# Reading a minibinder's interface with a putative pre-16S rRNA nuclease

The binder covers a largely helical surface of a bacterial putative pre-16S rRNA nuclease, where alanine, valine and leucine lie among charged and polar side chains, and extends over a neighboring loop and strand. It is 71 residues long and meets the target mainly through two helices. All structures and binding effects described here are computed rather than measured.

Target sequence: MRIAALDVGEARIGVAVSDELGITAQGLGVVRRVGGRRDLEALAALLTPYAPSRLVVGLPLDMRGTEGAAAVRVRAFAERAAAHLALPLEFWDERLTTVAAERVLLEADMSRRRRREVVDKVAATLILQGYLARQP

Starting binder: HEVEVRIRVRGPLTEAERRFVRALVRFYSEIFGIPIEVIFTPDAEVIIRVPASPLAPRILEQLRRIIEELF

Backbone model:
């Protein structure tokens, strides 16, 4: 069963899926947000060929562990995306990101225009890989 | 006893790019609890070695994908 993950940003959404065994994650692409239903249709186009059974979305909690404005917006989008895709939704607390994953993202911050989309895809991949590692 | 992948990149990696690859390798090493070796050659290759196991091809493929896309 494949698991899909989203890294939801203001301008872009990174998309990753697991292998059929739920062991490794791969990045699929990035959706550039234009608003409304078009964003949901673009997500579906990337994910439908993989037939995922679950959607995992990283939730950017603040330093106190509460939902600030960014987390509220991510939750709202994720709920619409899950409904559109007809998938069970699970949130993953981004504060559970390991030190190693944070280091990867910090070192990836060499981004120019083209490399920015690759970095966003890497971020989605690492989110999903961390989620898979914590599953029983 | 070990398996490896050799990844051709566009040119010798900068120190910042090497730090990224080392961080990526460390992430996968910690996630799967295995030692992963990375070697940067003078002729623009990145070599990644892992202990042989059923997981090794999957880990090597993911590392290869990320590195090839970036470099």
């Amino acid at each position: 069963m494949r698991i899909a993950a989203l890294d939801v940003g203001e301008a872009r959404i990174g998309v990753a899926v697991s292998d059929e065994l739920g062991i490794t994650a791969q990045g699929l692409g990035v959706v550039r947000r234009v608003g409304g239903r078009r964003d949901l249709e673009a997500l579906a186009a990337l994910l439908t060929p993989y037939a995922p059974s679950r959607l995992v979305v990283g939730l950017p909690l603040d330093m106190r562990g509460t939902e600030g404005a960014a987390a509220v917006r991510v939750r709202a989008f994720a709920e619409r995306a899950a409904a559109h895709l007809a998938l069970p939704l699970e949130f993953w607390d981004e504060r559970l990101t390991t030190v190693a994953a944070e280091r990867v993202l910090l070192e990836a911050d060499m981004s120019r225009r083209r490399r920015r989309e690759v970095v966003d895809k890497v971020a989605a991949t690492l989110i999903l890989q961390g989620y898979l590692a914590r599953q029983p | 006893h070990e398996v490896e992948v050799r990844i051709r990149v566009r040119g010798p990696l900068t120190e910042a790019e090497r730090r990224f690859v080392r961080a990526l390798v460390r992430f996968y090493s910690e996630i799967f609890g295995i030692p992963i070796e990375v070697i940067f050659t003078p002729d623009a290759e990145v070599i990644i070695r892992v202990p042989a196991s059923p997981l090794a091809p999957r880990i090597l493929e993911q590392l290869r994908r990320i590195i090839e896309e970036l470099f």

Each step mutates the parent, meaning the best design so far. Mutations always refer to binder residues.

## The two binder helices and the tail

Can the Y28F/L55I/R65G/F71Y variant out-bind the parent? No, it is predicted to fall short. Without its hydroxyl, residue 28 in helix 1 only grazes target Q129, and G65 in helix 2 gives up a hydrogen bond to target Q26. I55 still meets target I23, and Y71 in the tail gains a hydrogen bond to target R113, but the losses, perhaps with glycine's poor helix propensity, seem to weigh more.

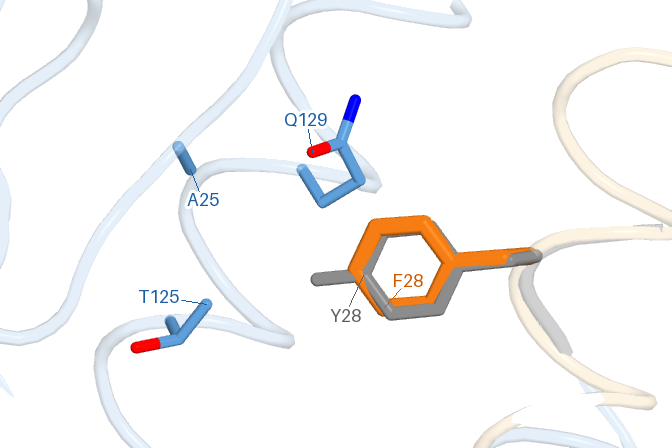
Y28F beside target A25, T125 and Q129, with the old side chain gray, the new one orange and target residues blue. Dashes in these pictures mark polar contacts in a single prediction; some don't hold up in repeat predictions, and the text doesn't count them.

Does F20I/I31V/I66W/F71Y tend to improve or spoil binding? It spoils predicted binding badly, leaving no reliable placement on the target. The parent's F20 lies against target V104, E107 and A108. Losing that ring, or fitting bulky tryptophan near target V122, could be responsible.

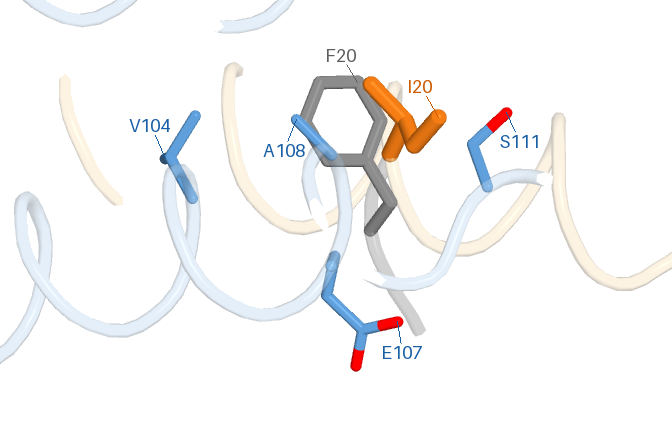
F20I with target V104, E107, A108 and S111.

Suppose someone swaps in R19P/L24F/R65Y/E69Y. Is that an upgrade? No, it is a steep predicted downgrade, and the bound arrangement becomes uncertain. In the parent, R19 and E69 form salt bridges with target E107 and K121, respectively. Neither replacement is charged, and proline may also distort helix 1.

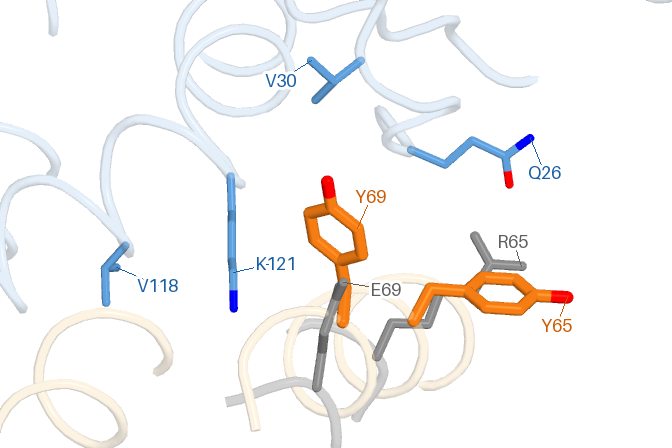
E69Y and R65Y with target Q26, V30, V118 and K121.

Can F20W/F27S/L55Y/E69N bind better than the parent? No, it falls far short in the prediction, with no dependable docking. Binder F27 ordinarily sits among target A100, A101, L126 and Q129. Small, polar serine probably leaves that mostly nonpolar patch unfilled, while N69 lacks the charge to pair with target K121.

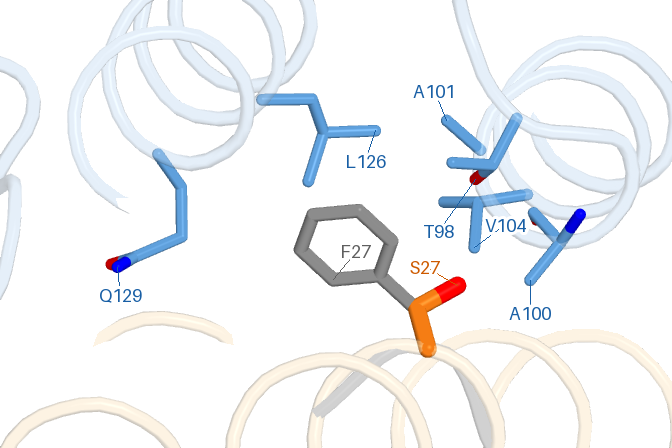
F27S, laid onto the parent's pose, with target A100, A101, L126 and Q129.

Is R19Y/Q62F/R65Q/L70F likely to help or harm binding? It is expected to do great harm, and no trustworthy complex emerges. Tyrosine cannot keep the salt bridge to target E107. Along helix 2, new rings may crowd the places where binder Q62 meets target T24 and Q26 and binder L70 meets target V118.

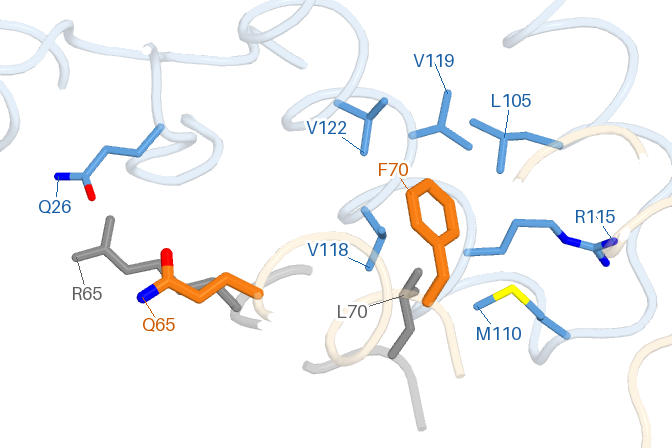
L70F and R65Q with target Q26, M110, V118 and V122.

## Helix 1 and the target's helical face

Would swapping in R19L/F27V be an upgrade? No, it is a large computed downgrade, without a credible binding position. Leucine removes the charge facing target E107, and valine is probably too short to replace the ring against target A100, A101 and L126. Either loss could dominate.

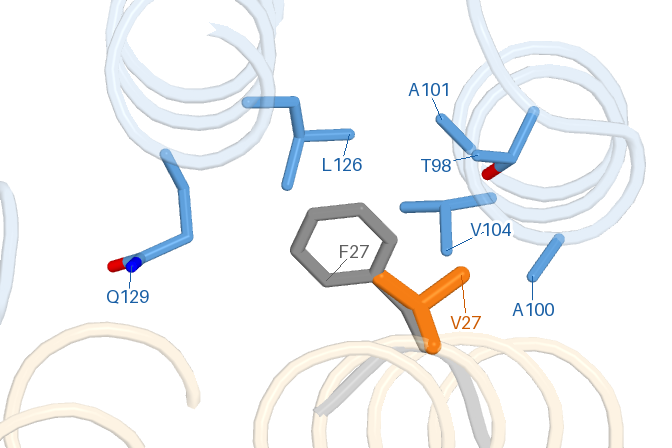
F27V, laid onto the parent's pose, with target A100, A101, V104 and L126.

Can F20Y/F27W/R65K/F71N outdo the parent? No, its modelled binding is weaker. K65 preserves the hydrogen bond to target Q26, but the binder shifts: W27 trades target A100 and A101 for V99 and G130, Y20 moves to target L106, and binder L70 leaves target V118. The larger aromatics may not fit the original arrangement.

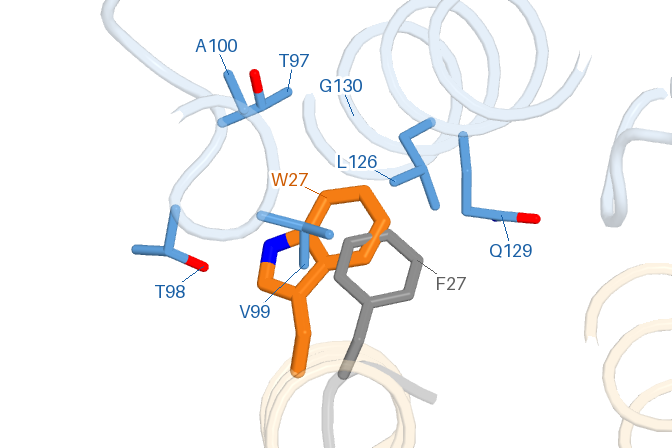
F27W with target V99, L126, Q129 and G130.

Does F27L/L70I tend to improve or spoil binding? It tends to spoil it in the prediction. The binder moves, bringing I70 against target L106, M110 and V122 while L27 only brushes target L126. Binder R19 loses its salt bridge to target E107 and binder F20 leaves target V104, losses the new packing apparently cannot repay.

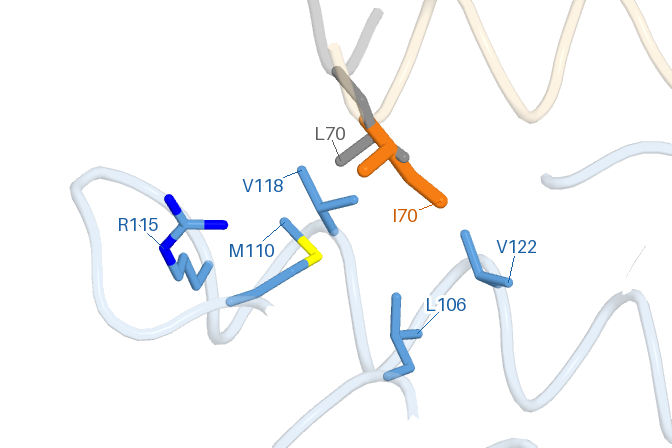
L70I with target L106, M110, V118 and V122.

## Helix 2 and the target's loops

Suppose L55K/L70V goes in. Is that an upgrade? Yes, a predicted upgrade, and this variant becomes the parent. V70 keeps contact with target V118 and adds target R114. K55 rests on target I23 as leucine does, and its charge may suit a loop that also carries the acidic D19. Elsewhere, binder Q62 gains a hydrogen bond to the backbone of target A25. Neither mutation can take sole credit.

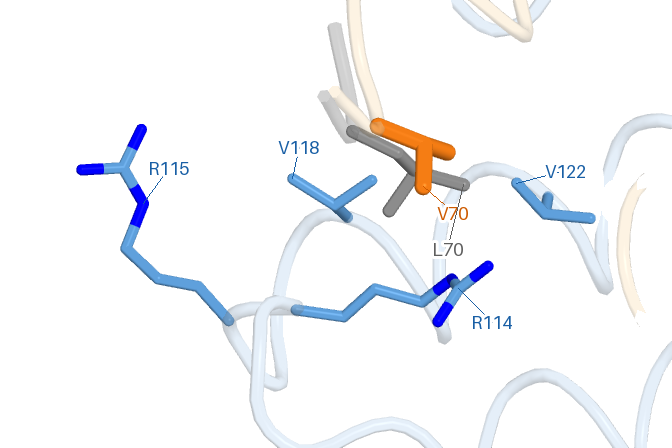
L70V with target R114, R115, V118 and V122.

Can R58Y/Q62A out-bind this parent? Yes, it is predicted to, and both mutations carry forward. Y58 gives up arginine's salt bridge to target D19 but lies against that residue and target I23. A62 exchanges the hydrogen bond to target A25 for contact with target T24, which binder F32 now also reaches. Close packing on this loop may be worth more than exposed polar bonds, which compete with water.

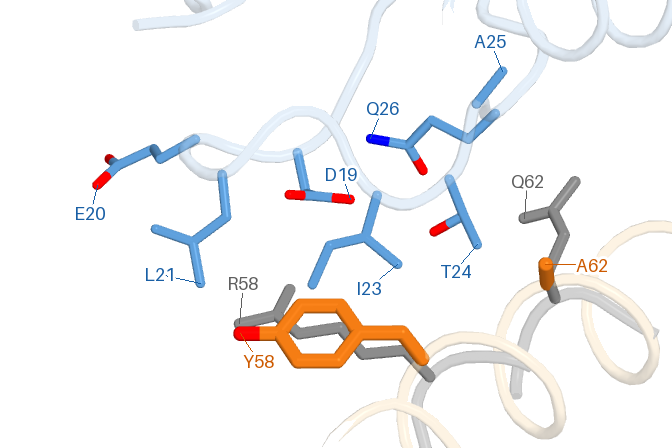
R58Y and Q62A with target D19, I23, T24 and A25.

Does E69D/V70P help or hurt predicted binding? It seems to do neither, so the parent stays. The shorter D69 still forms a salt bridge with target K121, while P70 loses valine's contacts with target R114 and V118. Proline may be tolerable so near the end of a helix, though the contacts do not explain why the lost packing costs so little.

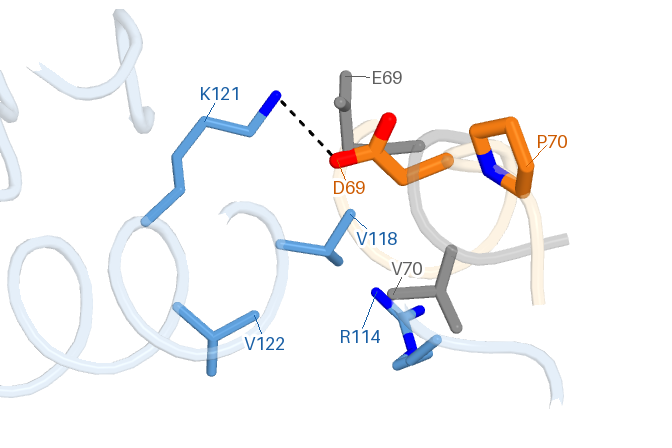
E69D and V70P with target R114, V118, K121 and V122.

## Across both binder helices

If L24V/Y58V is swapped in, is that an upgrade? No, it is a major downgrade in the model. V24 loses leucine's contact with target V104, and V58 meets target T24 instead of D19 and I23. Helix 1 slides toward target L106, breaking the salt bridge to target E107. Short, branched valines may support both the packing and the helices poorly.

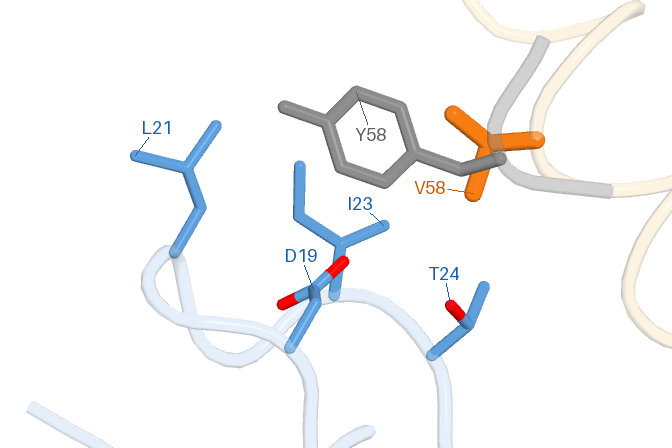
Y58V with target D19, L21, I23 and T24.

Can E30H/I31H/Y58H/I66M beat the parent? No, its predicted binding falls far short. H31 gains a hydrogen bond to target Q129 and M66 settles against target V122 and T125, but H58 loses target D19 and H30 finds no lasting partner. Binder R10 also approaches target R114, where like charges may repel. The contacts only partly explain so large a drop.

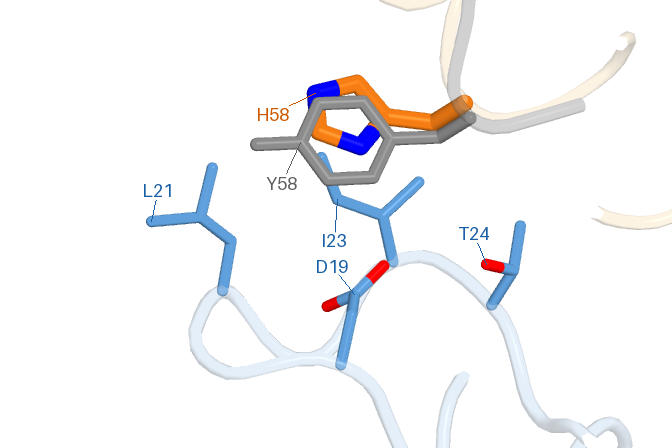
Y58H with target D19, L21, I23 and T24.

Does L24A/F27Q/Y58M/E69D tend to improve or spoil binding? It is computed to spoil it severely. Binder residue 24 loses target V104, Q27 leaves target A100 and A101 while hydrogen-bonding to the backbone of target L126, and M58 loses target D19. The salt bridge to target K121 survives, but the one to E107 breaks as the binder shifts. Reduced nonpolar bulk on helix 1 is a plausible cause.

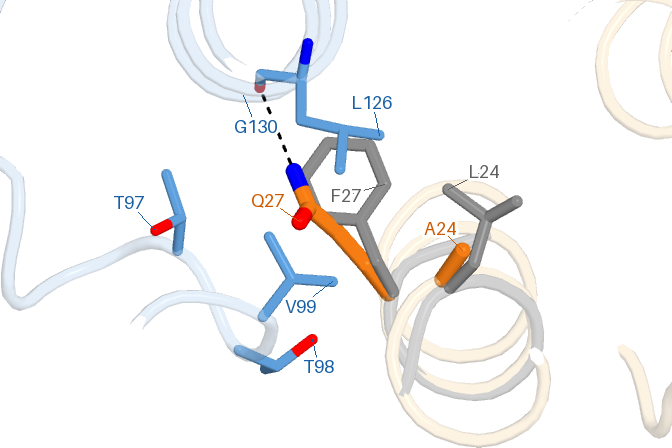
F27Q and L24A, with the parent laid onto the new pose, beside target V99, L126 and G130.

Suppose the change is L24I/K55L. Would that be an upgrade? No, a predicted downgrade. I24 still touches target V104 and L55 still touches target I23, so the contacts offer no explanation. A preference for lysine at 55 would fit the earlier L55K/L70V step, but isoleucine's branching could also matter.

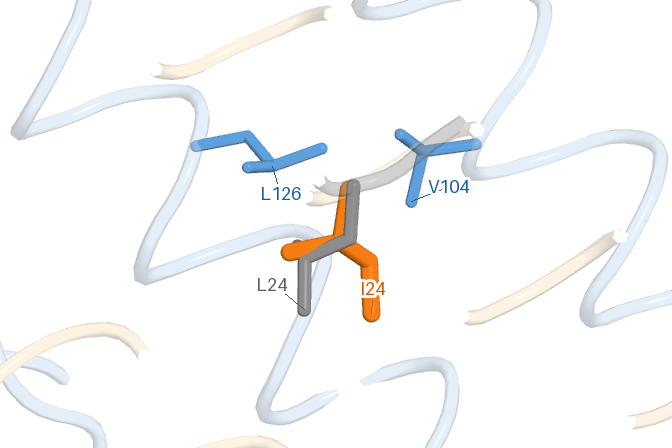
L24I with target V104 and L126.

Can F27L/F32L/E69Q/V70E out-bind the parent? No, it is predicted to fall far behind, with no convincing fit to the target. Helix 1 loses two rings, including the one against target I23, T24 and Q129. On helix 2, Q69 cannot form the salt bridge to target K121, and E70 puts a charge where valine meets the nonpolar target V118.

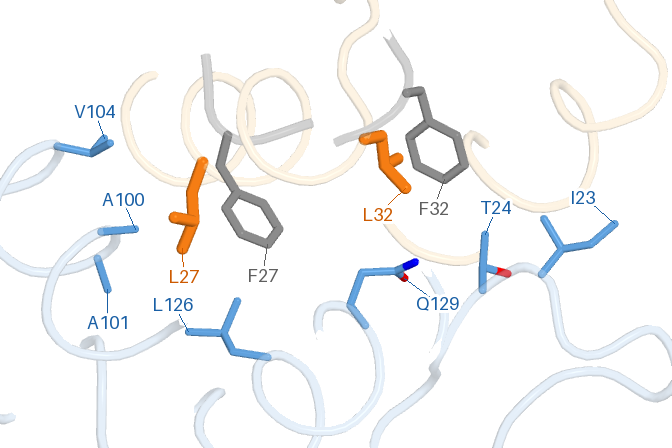
F27L and F32L with target I23, T24, A100, L126 and Q129.

Is I31V/S53H/L63Q/E69D expected to strengthen or weaken binding? Apparently neither, and the parent is kept. Binder positions 53 and 63 have no stable target contact before or after, and D69 maintains the salt bridge to target K121. The shorter V31 only skims target A133, suggesting that this contact is dispensable.

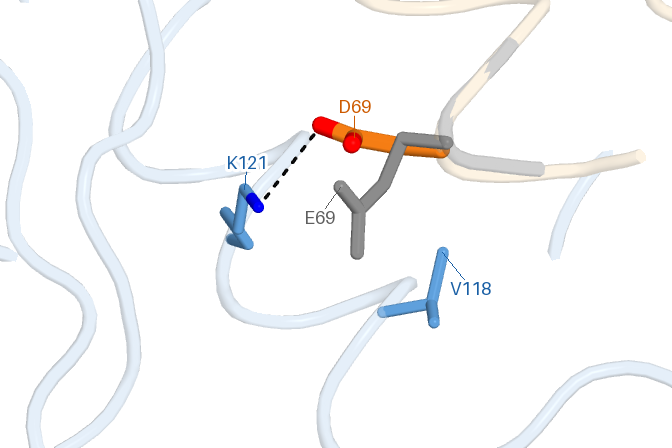
E69D with target V118 and K121.

Suppose someone swaps in V3E/F27L/L63I/E69D. Is that an upgrade? Yes, a predicted upgrade, and these mutations are kept. L27 holds target A100, A101 and L126 and trades target Q129 for V104, a nonpolar setting that suits leucine. D69 keeps its salt bridge to target K121 and adds a backbone hydrogen bond with target R114. Binder R10, E17 and I66 gain contacts with target R113, S111 and V122, respectively.

Neither E3, in the binder's first strand, nor I63, in helix 2, steadily touches the target, although either could act indirectly. Because F27L also appears in losing variants, and E69D in ties and a loss, the benefit seems to depend on the combination.

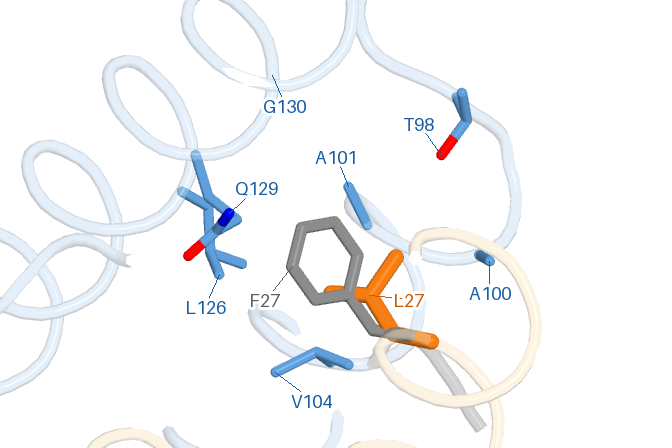
F27L with target A100, A101, V104, L126 and Q129.

## The whole interface

The best design carries V3E/F27L/L55K/R58Y/Q62A/L63I/E69D/L70V. It is predicted to bind far better than the starting binder, with a confidently modelled interface.

Final binder: HEEEVRIRVRGPLTEAERRFVRALVRLYSEIFGIPIEVIFTPDAEVIIRVPASPKAPYILEAIRRIIEDVF

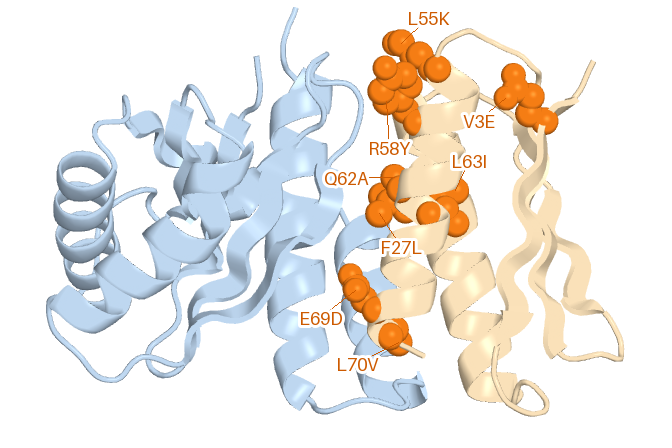
The final complex, with the target pale blue, the binder pale orange and side chains that differ from the start as orange spheres.

On helix 1, the predictions favor a positive R19 opposite target E107, an aromatic F20 against target E107 and A108, and leucine at 24. Position 27 suits phenylalanine or, in the right background, leucine over target A100, A101 and L126. Binder Y28 offers a hydrogen bond to target Q129, and binder F32 covers target I23 and T24.

On helix 2, they favor K55, Y58 and a small A62 along that same target loop, a hydrogen-bond donor at 65 for target Q26, an acid at 69 for target K121, and a compact V70 beside the target's arginine-rich loop.

They disfavor variants with a small, polar or oversized residue at 27, a shortened side chain at 24, or no charge at 19 or 69, along with those that shift helix 1 toward target L106. Since every step combines mutations, each preference at a single position remains an inference.